# A nanobody interface with fungal peptidyl-tRNA hydrolase

The target is a peptidyl-tRNA hydrolase from Agaricomycotina, or possibly one domain of it. Its binding site combines helical surface with neighbouring strands and loops.

Target sequence: MASGPATNLVPKDNKSTGISDSESQVPRTDAPPKKESPLVMQIVVRRDLLEDSEERSKGWGVGPLMAQVAHAATAVIHETRGDPNTQAYLADLKGMHKLVHQVPNGTALVRLSEVLTTAGVLHHLWVEQPENVPTCLALAPNRRDNKIKKALKKADADKLWQG

Starting nanobody (VHH) sequence: QVQLVESGGGSVQAGGSLRLSCAASGSSLKNYWVGWYRQAPGKQRELVAAIISNGDTDYADFVKGRFTISRDNAKNTVYLQMNSLKPEDTAVYYCKAIDLRKVTSRGLDDYWGQGTQVTVSS

Co-folded model of the target and the binder:
């Protein structure tokens, strides 16, 4: 993250629409319409590819791991380009926020994909070729509703990348 | 498109060993991610171990060092060798296959076996 928690960013959109024109006997404030929550993409990365492990002789290092993030993000955008959230996300490149989450290993990524599938949450699990190794998972752009928050917590994938 | 049949379950004393087999038909597993899952009564199904086509493996932390996943492409079969079994390993064990070339934004196209019971007594 550049200089502050990305989860607290709200895209600047103070547009107020006056489509509702009804007068009522109930006092109303002239507050602007509720803003939709900002669109974000959660990207979940397995930490064990950063460091060497007993099951692998050598970790992949930071550069290849960054490429996995790019793969997953690109794939999910391509596959969901017909989705209204993805279209809105791409229409505002200045507000194209991403959150990077961590999980310990590849089994955790697959578990997350299963929980997301059951919950009806659009995502892409990137599988690096030719190794056929799950490395990274990206959710399609979304507004972090309760369904998504619960799915990430159920899969133990709600922790932001630290370090 | 692929059918999976588990075998090798049964009852064993704590400290013992079992080898589970997941035999596939209808398609070759050589291009599949194959995972063993388990589900104890009242618990959610959880991933135990997985193997991909190049032989790389991943294990859940709770079984690291005790279980070994392997594959025999000639027999189109994936194995789970379970050593040093504990009563908490008692569960129905399921085999799952995912064709990693067919992952989509809608999720994973997966195939499940019907399960084999493992019971570990004290």
């Amino acid at each position: 993250m550049a200089s502050g928690p990305a989860t607290n960013l709200v895209p600047k959109d103070n547009k107020s629409t006056g489509i509702s024109d009804s007068e009522s006997q109930v006092p109303r404030t002239d507050a602007p319409p509720k803003k939709e929550s900002p669109l974000v993409m959660q990207i979940v990365v397995r930490r064990d590819l950063l460091e060497d492990s007993e099951e692998r002789s050598k970790g992949w290092g930071v550069g290849p791991l960054m490429a996995q993030v790019a793969h997953a993000a690109t794939a999910v955008i391509h596959e969901t380009r017909g989705d209204p959230n993805t279209q809105a996300y791409l229409a505002d490149l200045k507000g194209m926020h991403k959150l990077v989450h961590q999980v310990p290993n590849g089994t955790a990524l697959v578990r997350l994909s299963e929980v997301l599938t059951t919950a009806g949450v659009l995502h892409h699990l990137w599988v690096e070729q030719p190794e056929n190794v799950p490395t990274c998972l990206a959710l399609a752009p979304n507004r972090r509703d309760n369904k998504i928050k619960k799915a990430l917590k159920k899969a133990d994938a709600d922790k932001l990348w630290q370090g | 498109q692929v059918q999976l049949v588990e075998s090798g379950g049964g009852s064993v004393q704590a400290g013992g060993s079992l080898r589970l087999s997941c035999a596939a038909s209808g398609s070759s597993l050589k291009n599949y991610w194959v995972g063993w899952y388990r589900q104890a009564p009242g618990k959610q199904r959880e991933l135990v171990a997985a193997i991909i086509s190049n032989g790389d493996t991943d294990y859940a932390d709770f079984v690291k060092g005790r279980f070994t996943i392997s594959r025999d492409n000639a027999k189109n079969t994936v194995y789970l060798q379970m050593n040093s079994l504990k009563p908490e390993d008692t569960a129905v064990y399921y085999c799952k296959a995912i064709d990693l070339r067919k992952v989509t934004s809608r999720g994973l196209d997966d195939y499940w076996g019907q399960g084999t019971q493992v019971t570990v007594s004290s």

Residues are numbered sequentially along each chain, without an antibody numbering scheme. On the target, the site comprises the helical residues E79 and T80, a helix face from G106 to T117, and strands and loops between L122 and P134. The starting binder rests W33 against target V110, while its Y37 and K96 meet target E114 through a hydrogen bond and a salt bridge, respectively.

Every structure and binding outcome described here is a computational prediction, and none is measured. Each variant is compared with the parent sequence, meaning the best design up to that point.

## CDR3 and the flanking loops

The S105D variant, modelled in complex with the target, is seemingly a far weaker binder. In the parent sequence, S105 of CDR3 lies against target E79 and forms a backbone hydrogen bond to it. With aspartate there, the binder cannot be placed reliably, plausibly because two neighbouring carboxylates would repel each other. Serine is retained.

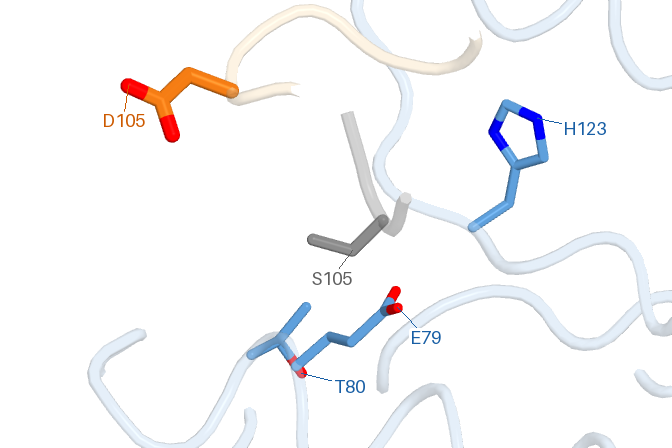
S105D, overlaid on the parent pose near target E79, T80 and H123, with the old side chain in gray, the new one in orange and target residues in blue. The close-ups each come from a single predicted structure, whose polar contacts are dashed; the text follows the consensus of the predictions, so the two can differ.

Due to Y59F+L100V, the predicted interaction is undermined. Binder Y59, in CDR2, has no consistent contact with the target, whereas L100, in CDR3, sits against target V127. The shorter valine may fail to reach this hydrophobic partner, but the variant has no dependable binding geometry, and removal of the tyrosine hydroxyl could also contribute. Neither mutation is kept.

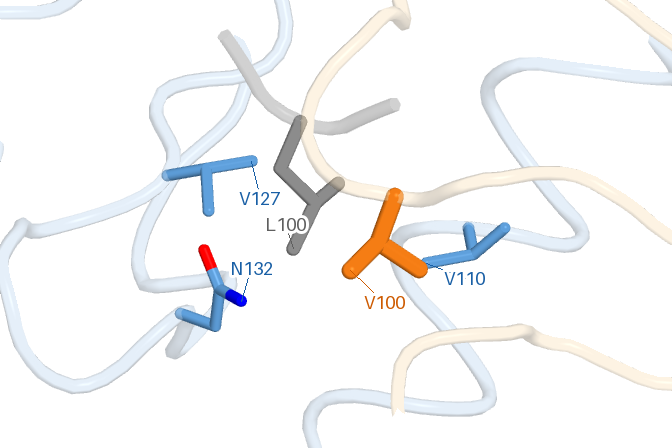
L100V with target V110, V127 and N132.

For the binder in complex with the target, N31T+S105A is predicted to enhance affinity. In CDR1, N31 has no stable partner, but T31 makes a backbone hydrogen bond to target N132. A105 preserves the contacts with target E79 and adds a main-chain hydrogen bond with the backbone of target H123, suggesting that a methyl side chain lets the loop settle against the strand. Elsewhere, binder S53 now touches target N132, and binder D58 gains a hydrogen bond to target T107. The two mutations cannot be credited separately, and both enter the parent sequence.

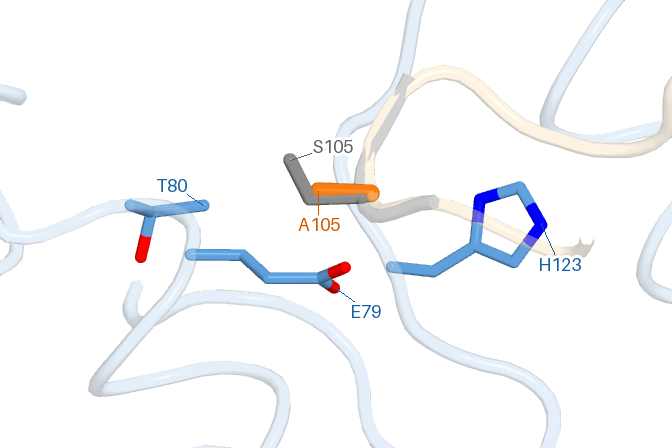
S105A with target E79, T80 and H123.

Modelled against the target, the T104Q+R106N variant appears to bind more weakly. Within CDR3, T104 only grazes target E79, H123 and H124, and R106 grazes target T117 and L122. The longer Q104 makes fuller contact with E79 and H124, while N106 has no lasting partner. The binder also shifts, losing the contacts just gained by its T31, S53 and D58. Closer packing in CDR3 may therefore come at the expense of the other loops, and the pair is discarded.

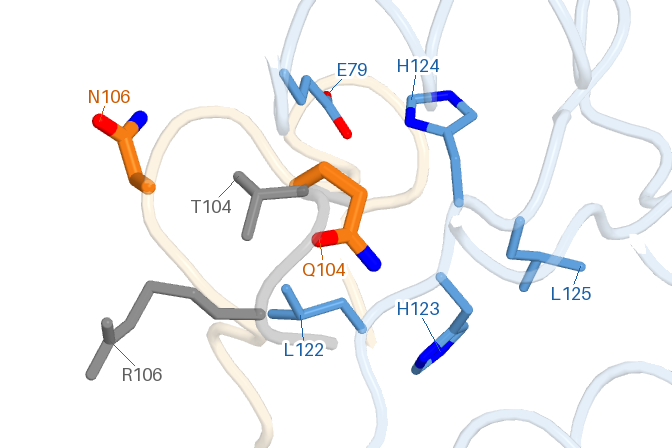
T104Q+R106N with target E79, L122, H123, H124 and L125.

Due to I98P+L108I, the modelled interaction is severely undermined. In the parent CDR3, I98 lightly touches target V110, and L108 lies on the target helix at S113 and E114. The variant yields no trustworthy pose and is dropped. Proline restricts the backbone and isoleucine moves a side-chain branch closer to it, so either could distort the fit against the helix.

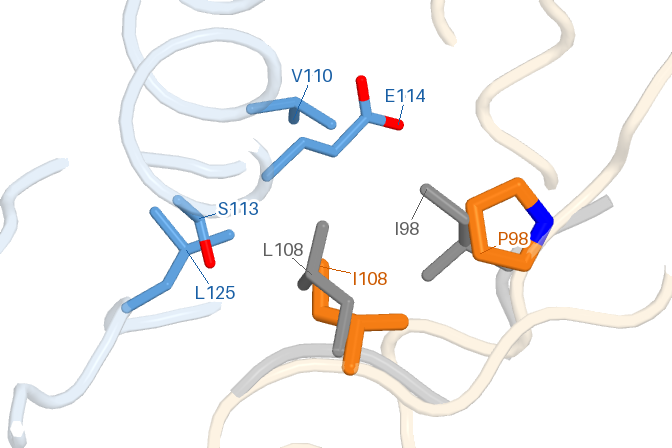
I98P+L108I with target V110, S113, E114 and L125.

In the complex, D58Y+G107Q is expected to be a strongly affinity-reducing change. Binder D58, in CDR2, both touches and hydrogen-bonds to target T107, while binder G107, in CDR3, skims target T117 and H123. The variant cannot be positioned with confidence. Loss of the carboxylate acceptor or crowding at the glycine could each be responsible, and the parent sequence stands.

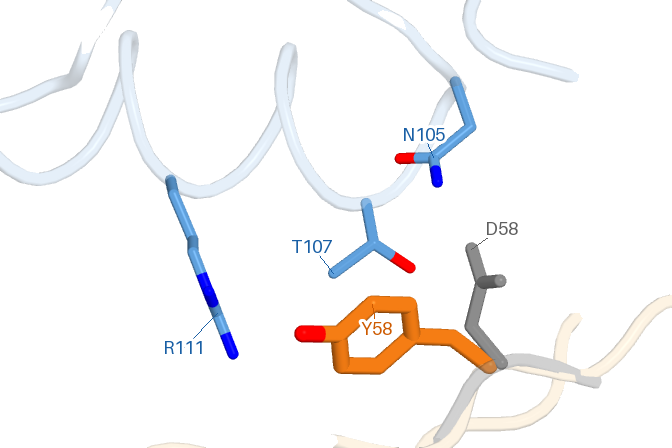
D58Y, overlaid on the parent pose, with target N105, T107 and R111.

The A105F variant, modelled with the target, is seemingly a weaker binder. Alanine sits close to target E79 and the backbone of H123, whereas phenylalanine leaves the binding geometry uncertain. Taken with the aspartate result, this suggests a position suited to small, uncharged side chains. Alanine stays.

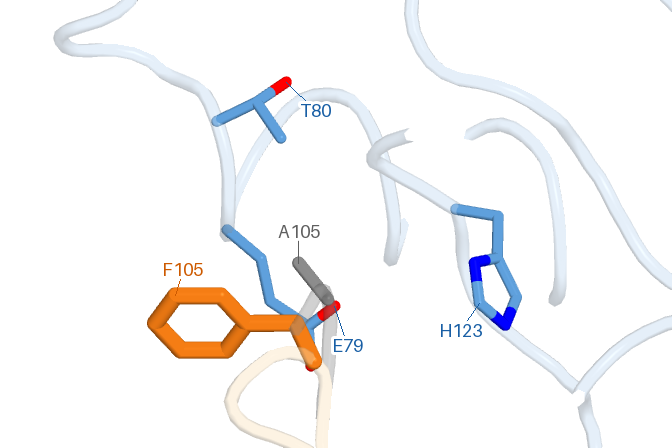
A105F with target E79, T80 and H123.

## CDR2 between helix and strand

Due to I52F, the predicted interaction is reinforced. Binder I52 contacts target V133, whereas F52 also reaches target G106, V110 and P134. The broad aromatic ring appears to bridge nonpolar surfaces on the helix and the strand, which would outweigh the lost packing between binder S53 and target N132. F52 is carried forward.

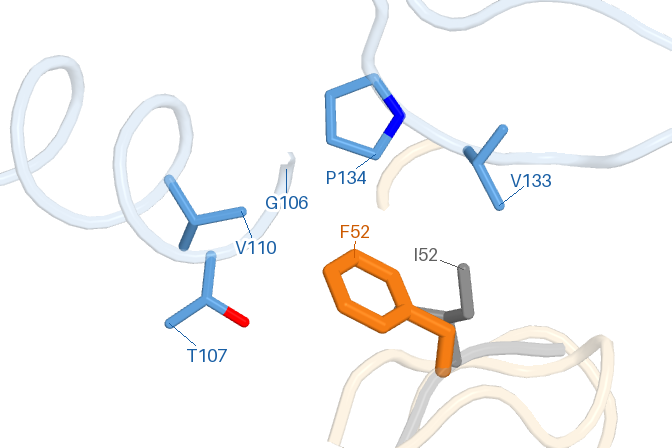
I52F with target G106, T107, V110, V133 and P134.

## CDR3 along the target strands

For the bound nanobody, V103T+R106Y is computed to be an affinity-enhancing change. Binder V103 rests on target L125, while the similarly shaped threonine brings a hydroxyl and hydrogen-bonds to that residue's backbone. Y106 lies against target L122, which the arginine only brushes. Binder F52 loses its contact with target V133, but a close approach of like charges, binder D110 and target E114, also disappears. The new bond, the aromatic packing and the reduced repulsion may all contribute, and both mutations join the parent sequence.

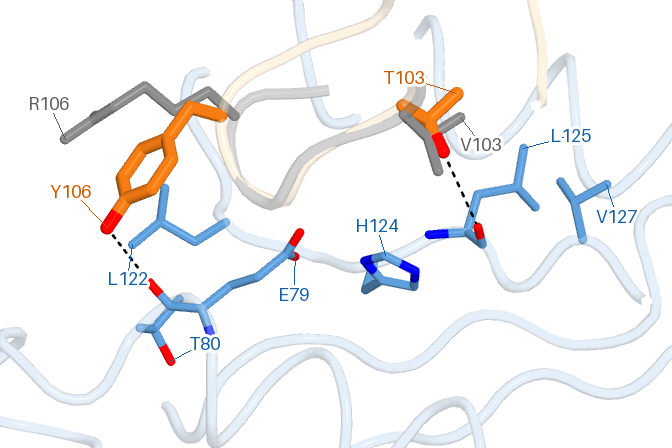
V103T+R106Y with target E79, T80, L122, H124, L125 and V127.

The T104V variant, as modelled, is seemingly a much weaker binder. Threonine and valine both make only glancing contact with target E79, H123 and H124, so the contacts do not explain the loss. Because the mutation swaps a hydroxyl for a methyl group, an effect on loop shape or solvation is possible. T104 is retained.

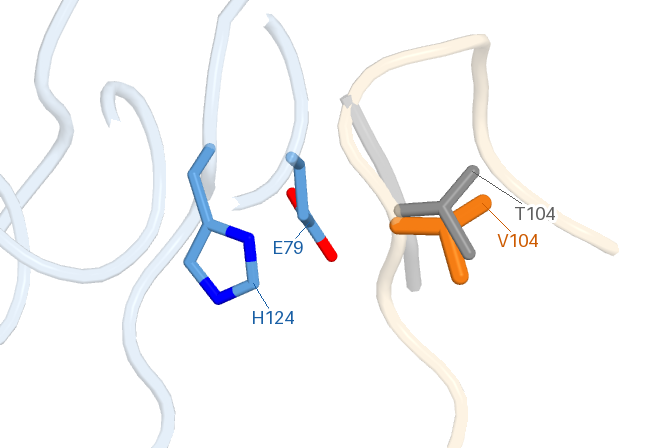
T104V with target E79 and H124.

With R101K, the predicted strength of the interaction is essentially undisturbed. Binder R101 lies against target N132, whereas lysine only skirts target V127, Q129 and N132. The hydrogen bonds from binder T103 and A105 to the target strand are lost, while binder L108 gains contact with target T117. These changes may roughly cancel, and arginine remains in the parent sequence.

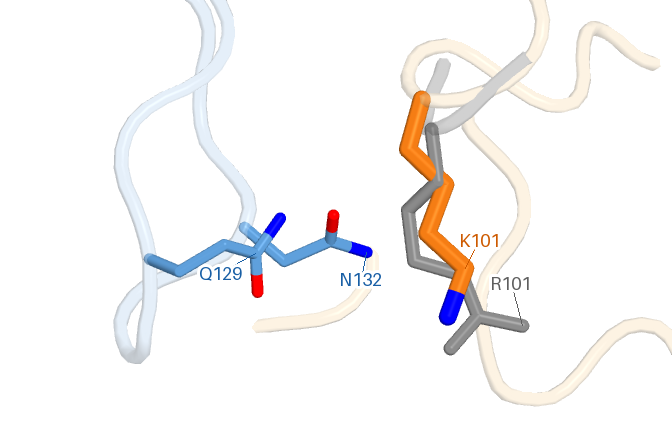
R101K with target Q129 and N132.

For the binder in complex with the target, Y106W is predicted to be affinity-neutral. Tryptophan keeps the contact with target L122 and extends to target E79, without evident benefit. Either ring seems sufficient to cover the leucine, and tyrosine is kept.

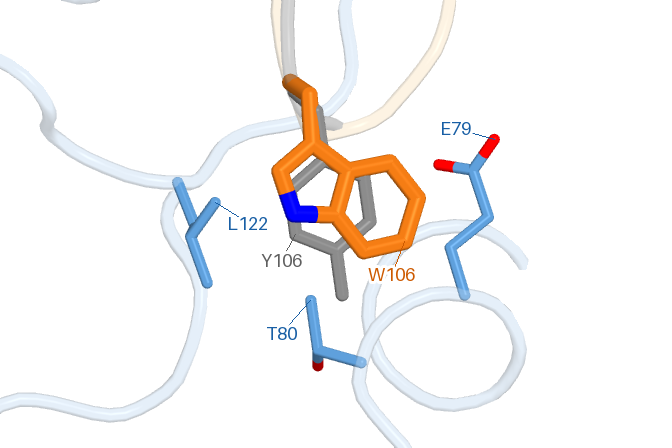
Y106W with target E79, T80 and L122.

## The target surface from V127 to P134

The N54I+G107L variant, modelled in the complex, appears to bind far more weakly. Binder N54, in CDR2, sits at the fringe of target E131 and V133, and binder G107 just reaches target T117. No reliable pose emerges, and the pair is rejected. Both variants that replace this glycine fare badly, hinting that CDR3 needs its small size or flexibility, although each carries another mutation.

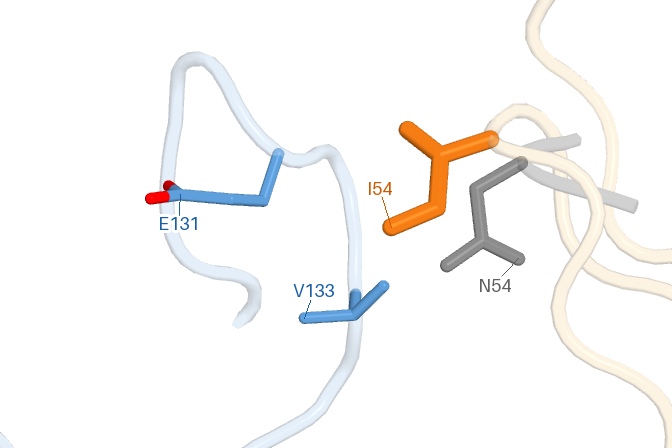
N54I with target E131 and V133.

Due to L100G, the computed interaction is greatly undermined. Binder L100 contacts target V127 and P134, whereas glycine makes only marginal contact with V127 and N132. A new hydrogen bond from binder S53 to the backbone of target N132 does not compensate. This single mutation points to the value of filling the hydrophobic patch, and leucine stays.

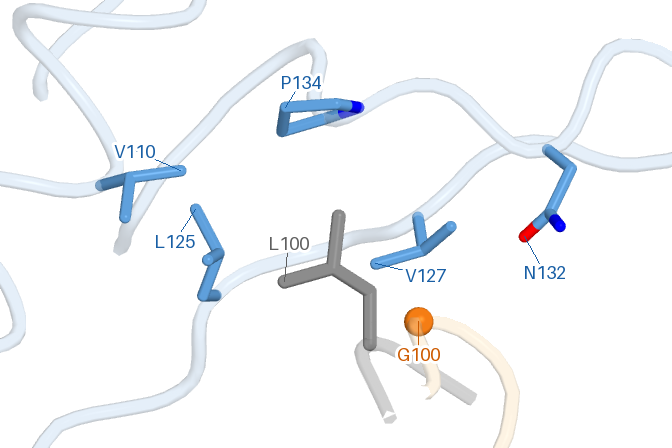
L100G with target V110, L125, V127, N132 and P134.

In the modelled complex, F52P+L100T is a sharply affinity-reducing change. Proline gives up the contacts that binder F52 makes with target G106, T107 and P134, and binder D58 loses its hydrogen bond to T107. T100 still touches target V127 and hydrogen-bonds to target N132, but no longer reaches P134. A polar bond seems a poor exchange for this much packing, although the loss cannot be divided between the mutations. Neither is adopted.

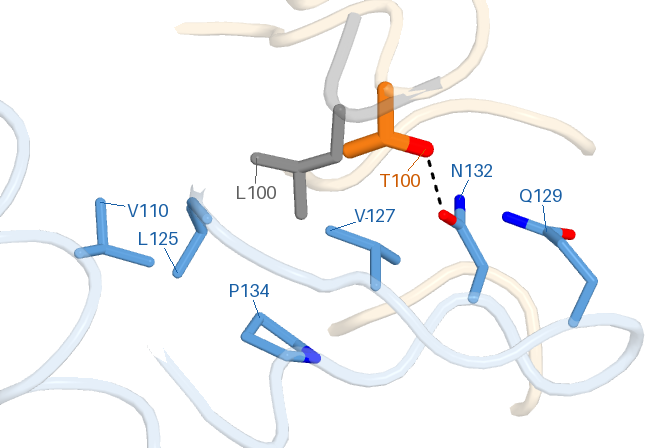
L100T with target V110, L125, V127, Q129, N132 and P134.

## The interface as a whole

The best design carries N31T+I52F+V103T+S105A+R106Y. It is predicted to bind far better than the starting nanobody, and its interface is modelled with moderate confidence.

Final sequence: QVQLVESGGGSVQAGGSLRLSCAASGSSLKTYWVGWYRQAPGKQRELVAAIFSNGDTDYADFVKGRFTISRDNAKNTVYLQMNSLKPEDTAVYYCKAIDLRKTTAYGLDDYWGQGTQVTVSS

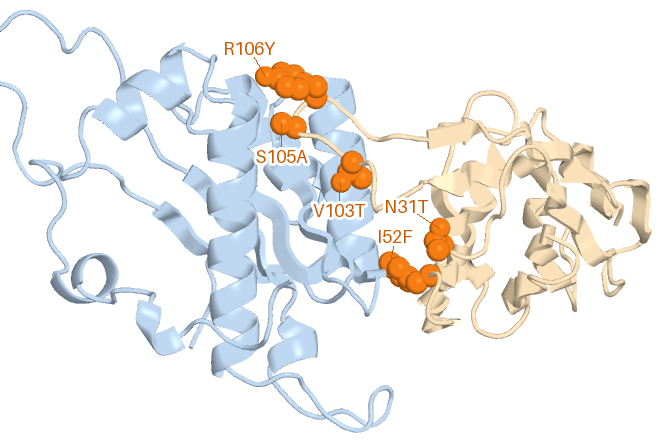
The final complex, with the target in pale blue, the binder in pale orange and side chains that differ from the start as orange spheres.

The predictions favor a binder that covers the target's nonpolar surface with substantial side chains: an aromatic ring at binder position 52, against target G106, T107 and P134, and leucine at position 100, against target V127 and P134. Further along CDR3, they favor threonine at 104 and a small, uncharged residue at 105, beside target E79. Threonines at binder positions 31 and 103, bonded to target N132 and L125, and an aromatic residue at 106, over target L122, are also favored, although their gains appear only in paired mutations.

Other contacts are supplied by residues present from the start. Binder W33, Y37, D58, K96 and L108 hold the target helix, with Y37 and K96 providing polar partners for its E114, while binder S53 and R101 meet target N132. Of these, only R101 is varied alone, and lysine serves about as well.

The predictions disfavor an acidic or bulky residue at binder position 105, valine at 104 and removal of the side chain at 100. On the less direct evidence of paired mutations, they also argue against proline at 52 or 98 and against replacing the glycine at 107.